# Designing a minibinder against an Alcaligenaceae endonuclease

The target is an endonuclease, a nucleic-acid-cutting enzyme, from Alcaligenaceae; the sequence may represent one domain. Its site combines a helix bearing both hydrophobic and charged side chains with neighboring strands and loops.

Target sequence: MTEATALTLVLPWPDMRLMPNRKNGRHWGGVQSAKEQARRDGRVVAAVELGRRRFIGGDRVPVKVTFMSPDRRGRDLDNLLACIKPQIDGIAKALGIDDRRFRPLVVDDGVDPAKRGYLKIEVGEL

Starting 65-residue minibinder: MRRLEKVPYNLLMFAEVEDEDEFVYPFEEERPDVSEEDLEAAREYYRRHRDLYRSLYEEALRELQ

In silico complex, binder last:
């Protein structure tokens, strides 16, 4: 049995329908469907990257999220992090761990020169 | 460690699959424990995001030069 203590995941830019504090009259079913998709996406990406390995972590599993912005507009990092909470839940499920073990949580940003927009999530021992 | 080891494994898998129906979990081993439902979910996910992952893979290859 092969074990993993760290993973690096790359995911698409967050679904802006999940941005907190939006007062735009969004349909509740649309928001719930987007959360379910994002949770499934996080589970899929982590499961594929983990492969046959079993994830091994201690009481604390560090997580670093880096948002690679598609443009140079300023963005609030804590709002971006809130948009990907469903993906983080999905990742935890794929790893077979309680997401309350994700600590410390570090958030950073950068600019994607190719203007795609994406994010990187690093999980586990560094 | 080679520089390709810093590229997420899912990027490498997508770069080598030309037909989404041929997508399989990890190159070196099959995943008999993965349900058909989960495998289809992975295929659908990578189909939706193929352009992104190909672009990131190509960038990673350029960084090795």
């Amino acid at each position: 049995m092969t074990e993993a203590t760290a993973l690096t995941l790359v995911l698409p830019w967050p679904d802006m329908r999940l941005m907190p504090n939006r007062k735009n009259g969004r349909h509740w079913g649309g928001v719930q469907s987007a959360k379910e998709q994002a949770r499934r996406d996080g589970r899929v990406v982590a499961a594929v990257e983990l492969g046959r390995r079993r994830f091994i972590g201690g009481d604390r599993v560090p997580v670093k999220v880096t948002f690679m912005s598609p443009d140079r507009r300023g963005r609030d990092l804590d709002n971006l992090l809130a948009c990907i909470k469903p993906q983080i839940d999905g990742i935890a499920k794929a790893l077979g761990i309680d997401d309350r073990r994700f600590r410390p949580l570090v958030v950073d940003d950068g600019v994607d020169p190719a203007k795609r927009g994406y994010l990187k999530i690093e999980v586990g021992e560094l | 460690m080679r520089r390709l080891e810093k590229v997420p494994y899912n990027l490498l898998m997508f770069a080598e699959v030309e037909d989404e129906d041929e997508f399989v979990y990890p190159f070196e081993e099959e995943r008999p424990d993965v349900s058909e439902e989960d495998l289809e979910a992975a295929r659908e996910y990578y189909r939706r995001h193929r352009d992104l992952y190909r672009s990131l893979y190509e960038e990673a290859l350029r960084e090795l030069q």

All structures and binding effects described here come from computer prediction, not from experiments. Each design modifies the running best, initially the starting sequence.

## 1. Y53L

Q: Binder Y53, in helix 3, rests against target V10 and hydrogen-bonds to its backbone. What does leucine do here?

A: It is predicted to impair binding and is dropped. L53 makes no lasting target contact, probably because it lacks tyrosine's reach and hydroxyl.

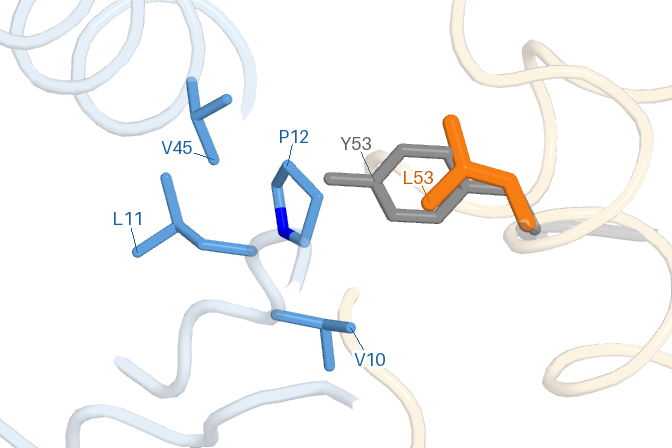
Y53L, with the old side chain gray, the new one orange, and target V10, L11, P12 and V45 blue. In every panel, a dashed line is a polar contact in that particular model; a bond that most other predictions lack is treated as absent in the text.

## 2. L52F

Q: Binder L52, in helix 3, touches target P12, R116 and Y118. How does phenylalanine compare?

A: Predicted affinity is about the same, so leucine stays. The ring also reaches target V10 and L11, but binder L56 loses target R116 and Y118, which may cancel the gain.

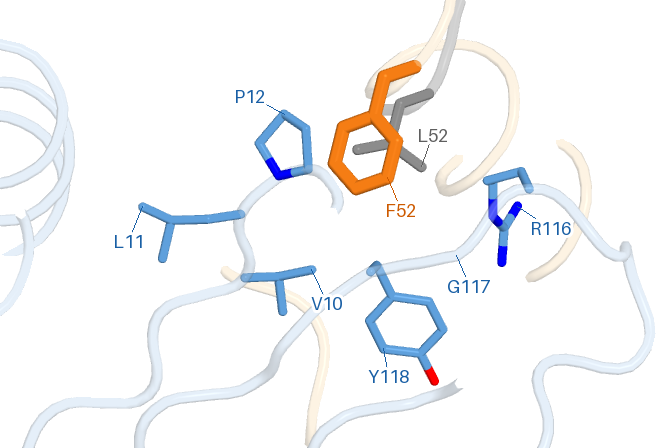
L52F with target V10, L11, P12, R116 and Y118.

## 3. S55W

Q: Binder S55, in helix 3, hydrogen-bonds to target R116 through its backbone and side chain. What follows from tryptophan?

A: The change is expected to hurt and is discarded. W55 lies against target A114, R116 and Y118, but the hydrogen bonds disappear, as does binder E59's salt bridge to R116. Added bulk seems a poor substitute for these polar links.

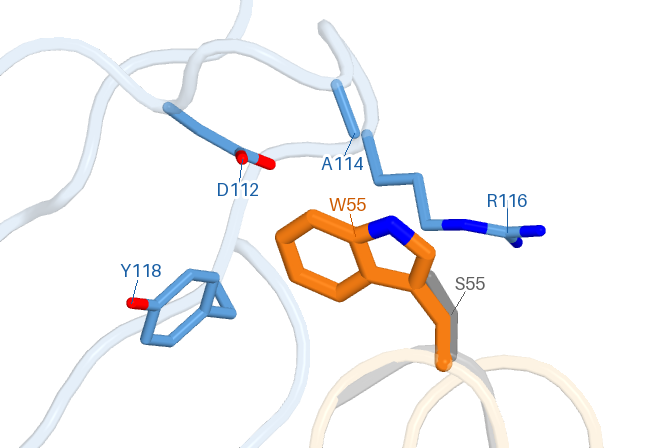
S55W with target D112, A114, R116 and Y118.

## 4. N10H + L11I + Y45F

Q: In binder helix 1, N10's backbone hydrogen-bonds to target E49, while L11 has no consistent partner. In helix 3, Y45 touches target D41, V44 and V45. How does the combination fare?

A: It comes out ahead in the prediction and becomes the running best. H10 keeps the backbone bond, adds hydrogen bonds to target E49 and the V10 backbone, and nestles among target L9, V10, V45, V48 and E49. I11 reaches target V10, and F45 adds target P12. Histidine's bridging of strand and helix plausibly helps, but no change is tested alone.

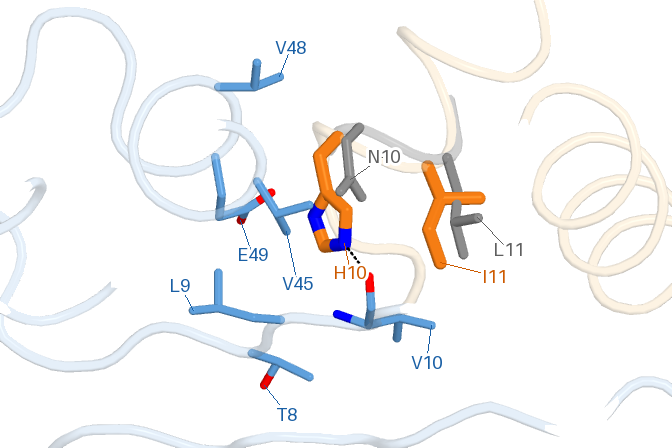
N10H + L11I with target L9, V10, V45, V48 and E49.

## 5. V17P

Q: Binder V17 sits in a loop, without sustained target contact. Does proline matter?

A: It is predicted to improve binding and is carried forward. P17 gains no partner, so contacts do not explain this; proline may stiffen the loop.

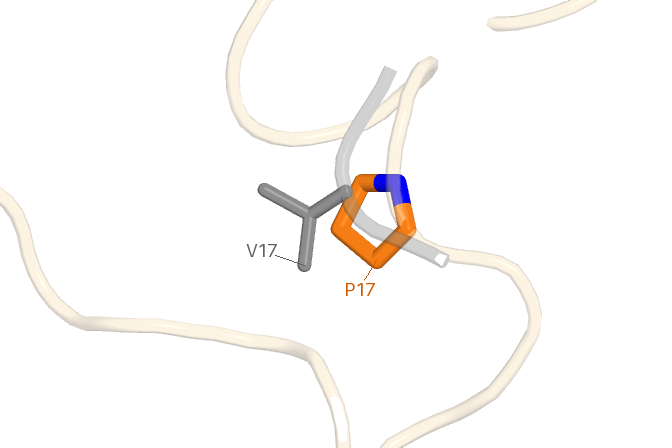
V17P, with no target residue close enough to draw.

## 6. H49N

Q: Binder H49, in helix 3, leans on target P12. What happens with asparagine?

A: The change is computed to be neutral, and histidine remains. N49 still touches target P12, suggesting that this contact needs no ring.

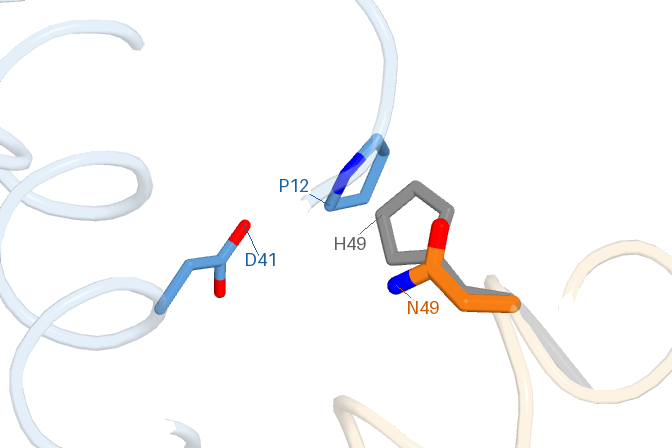
H49N with target P12 and D41.

## 7. L52F

Q: Binder L52 still meets target P12, R116 and Y118. How does phenylalanine fare in the current running best?

A: The prediction is roughly level, so it is not kept. F52 adds target L11 while binder H10 loses its packing against target V10, possibly an even trade.

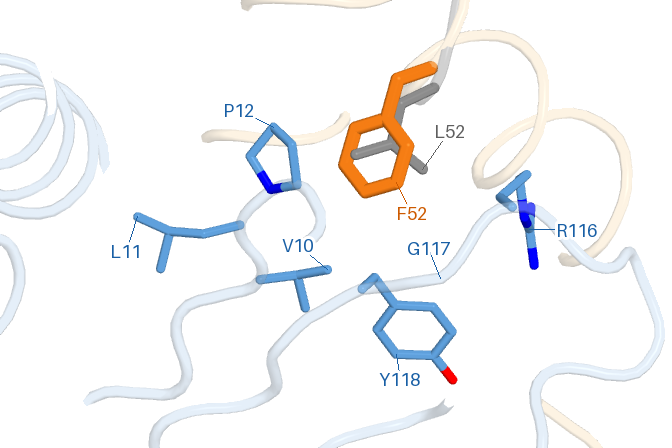
L52F beside target V10, L11, P12, R116 and Y118.

## 8. R48I

Q: Binder R48, in helix 3, touches target Q37 and forms a salt bridge with target D41. What does isoleucine do?

A: Predicted affinity hardly moves, and arginine stays. I48 loses both interactions, which may be worth little because water competes for such polar groups.

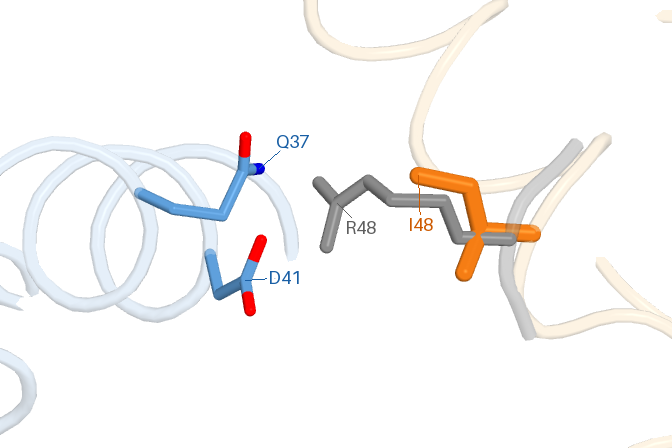
R48I with target Q37 and D41.

## 9. F45T

Q: Binder F45 covers target P12, D41, V44 and V45. How does threonine compare?

A: Predicted affinity is far lower, so F45 is retained. T45 hydrogen-bonds to target D41 and touches only that residue. Uncovering the hydrophobic patch likely costs much more than the bond returns.

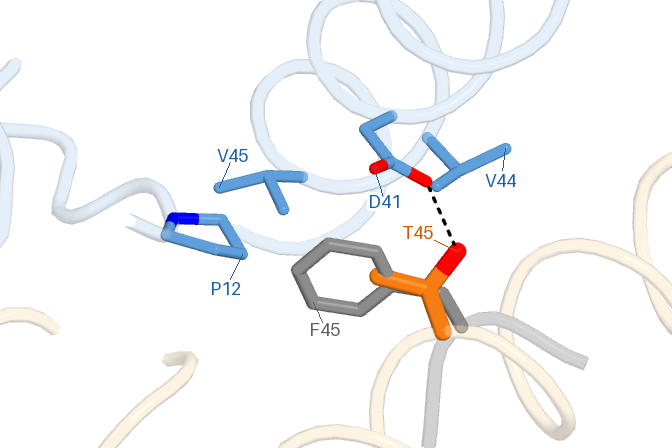
F45T with target P12, D41, V44 and V45.

## 10. Y53D

Q: Binder Y53 contacts target V10 and bonds to its backbone. What is the effect of aspartate?

A: It is computed to be highly unfavorable and is rejected. No reliable bound arrangement emerges, so new contacts cannot be described. Like leucine, aspartate probably cannot reach the strand, and it also brings charge to a nonpolar surface.

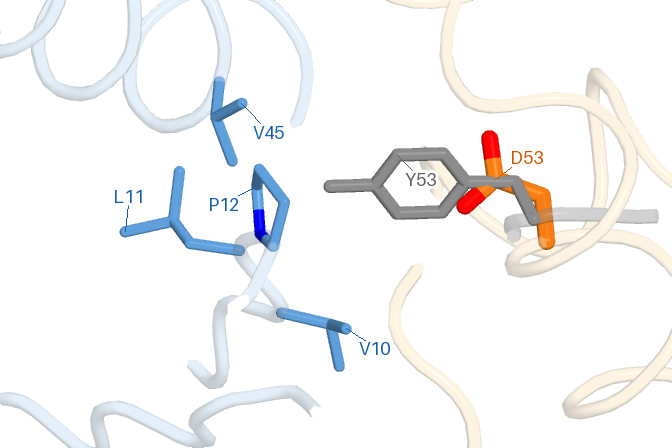
Y53D with target V10, L11, P12 and V45.

## 11. E28R

Q: Binder E28, in helix 2, has no regular target partner. What does reversing its charge do?

A: The change is expected to help and joins the running best. R28 also lacks a partner. Elsewhere, binder A42 gains target V44 and binder R31 loses target R52. These shifts offer no clear explanation, though altered charge balance in the acidic binder might contribute.

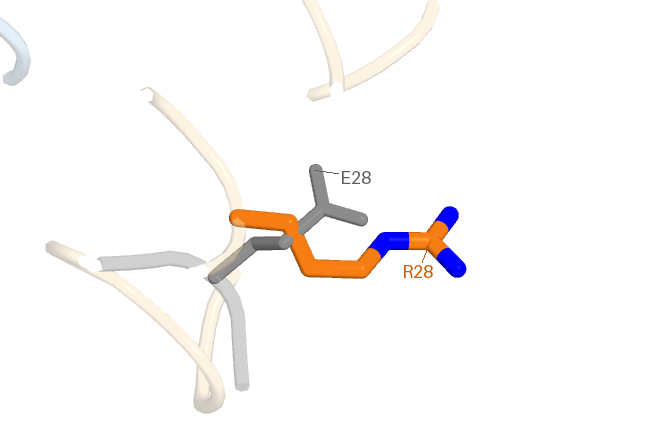
E28R, with no target residue near enough to show.

## 12. L52F

Q: With R28 in place, binder L52 touches target P12, R116 and Y118. What does phenylalanine do here?

A: Predicted affinity is higher, and F52 is adopted. It adds target V10 and L11, while binder Y9 settles against target E49. No contact is lost elsewhere this time, which may explain the different outcome.

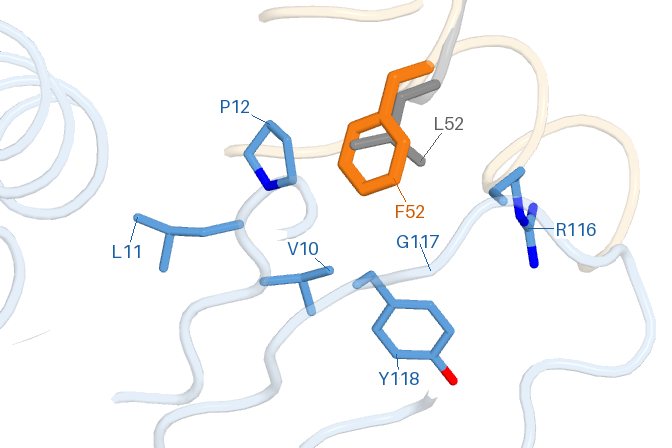
L52F among target V10, L11, P12, R116 and Y118.

## 13. E29R

Q: Binder E29, in helix 2, only grazes target R52. How does arginine fare?

A: Predicted binding is essentially unchanged, so glutamate stays. R29 lies near the likewise positive target R52, while binder F14 gains target V45. Any repulsion may be weak or offset.

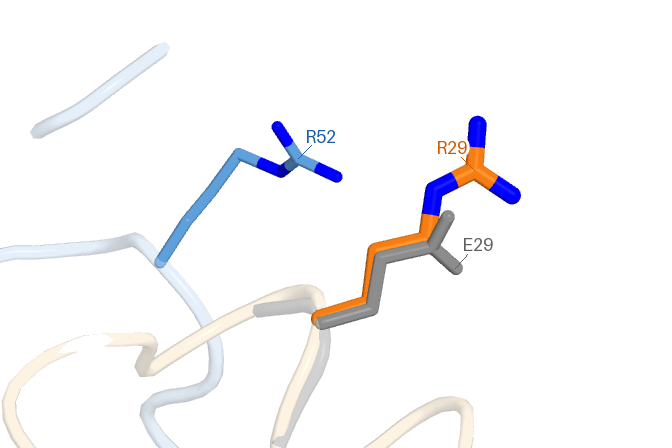
E29R with target R52.

## 14. A41R

Q: Binder A41, in helix 3, sits against target R40. What happens with arginine?

A: The design falls far behind in the prediction and is set aside. R41 presses against the like charge of target R40, and binder Y9, H10 and F23 lose contacts, although P26 and F27 gain some. Repulsion and crowding probably shift the binder.

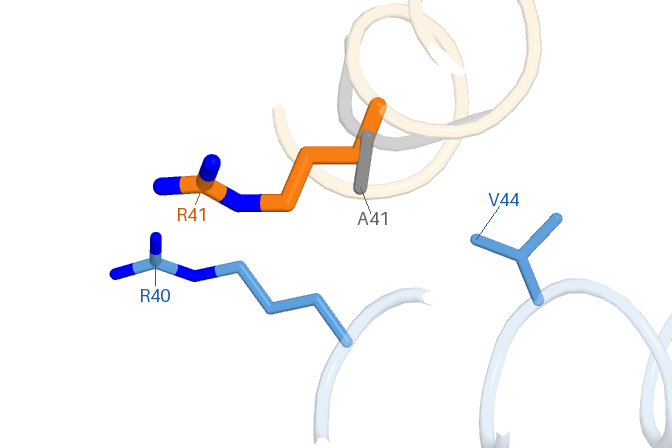
A41R with target R40 and V44.

## 15. H10V + M13V + E59K

Q: Binder H10 bridges the target's strand and helix, and M13, also in helix 1, touches target V48. In helix 3, E59 pairs with target R116 near target D112. What do these changes do together?

A: They are predicted to impair binding severely, and none is kept. Binder V10 retains target L9, V10 and the backbone bond to E49, but loses histidine's side-chain hydrogen bonds and helix packing. V13 still meets target V48, while K59 has no partner. Both lost bridges are plausible causes, but their shares cannot be separated.

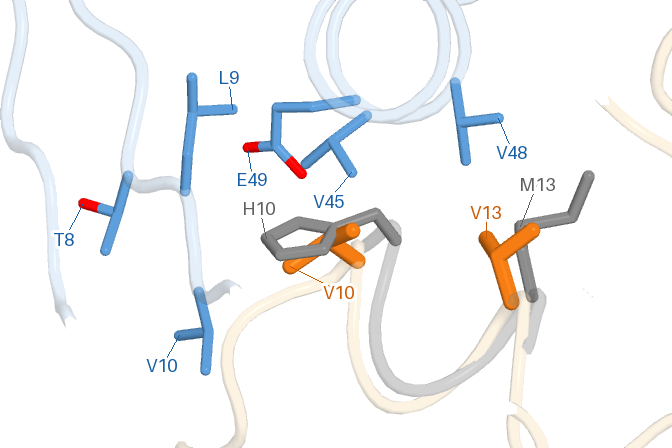
H10V + M13V with target L9, V10, V45, V48 and E49.

## 16. F27Y + E44H + H49L

Q: Binder F27, in helix 2, lies on target A47 and V48. In helix 3, E44 brushes target Q37 and H49 meets target P12. How does this set compare?

A: It is expected to hurt greatly, leaving the running best intact. Y27 and H44 hold no stable contacts. L49 keeps target P12, but binder F45 loses it. Weakened hydrophobic packing may be responsible, though no single change can be blamed.

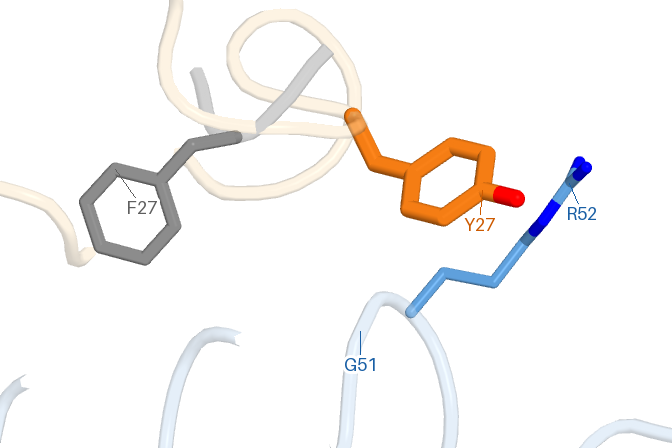
F27Y, with the old binder laid onto the new pose, beside target G51 and R52.

## The overall best

Design 12 carries N10H + L11I + V17P + E28R + Y45F + L52F. Its predicted affinity is far higher than the starting design's, and its interface is modelled with confidence.

Final sequence: MRRLEKVPYHILMFAEPEDEDEFVYPFREERPDVSEEDLEAAREFYRRHRDFYRSLYEEALRELQ

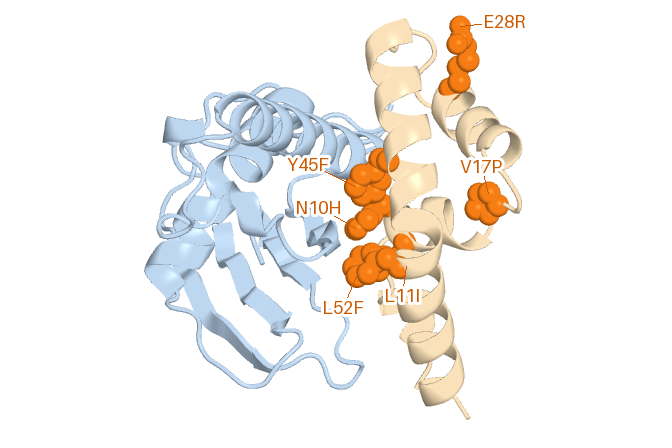
The final complex, with the target pale blue, the binder pale orange, and side chains that differ from the start as orange spheres.

## What this target wants

The predictions favor rings over the target's hydrophobic strand and helix. On the binder, these are histidine at 10 and tyrosine at 53, both bonding to the target V10 backbone, and phenylalanine at 45. Phenylalanine at 52 is favored only in the latest background tested.

They also favor keeping binder S55 and E59 as polar partners of target R116, and F27 on the target helix, although E59 and F27 are changed only in combinations. Binder P17 and R28 are expected to help indirectly, while positions 29, 48 and 49 tolerate the single changes tried.

On the binder, the predictions argue against a large positive residue at 41, a bulky one at 55, and shorter, nonaromatic side chains at 45 or 53.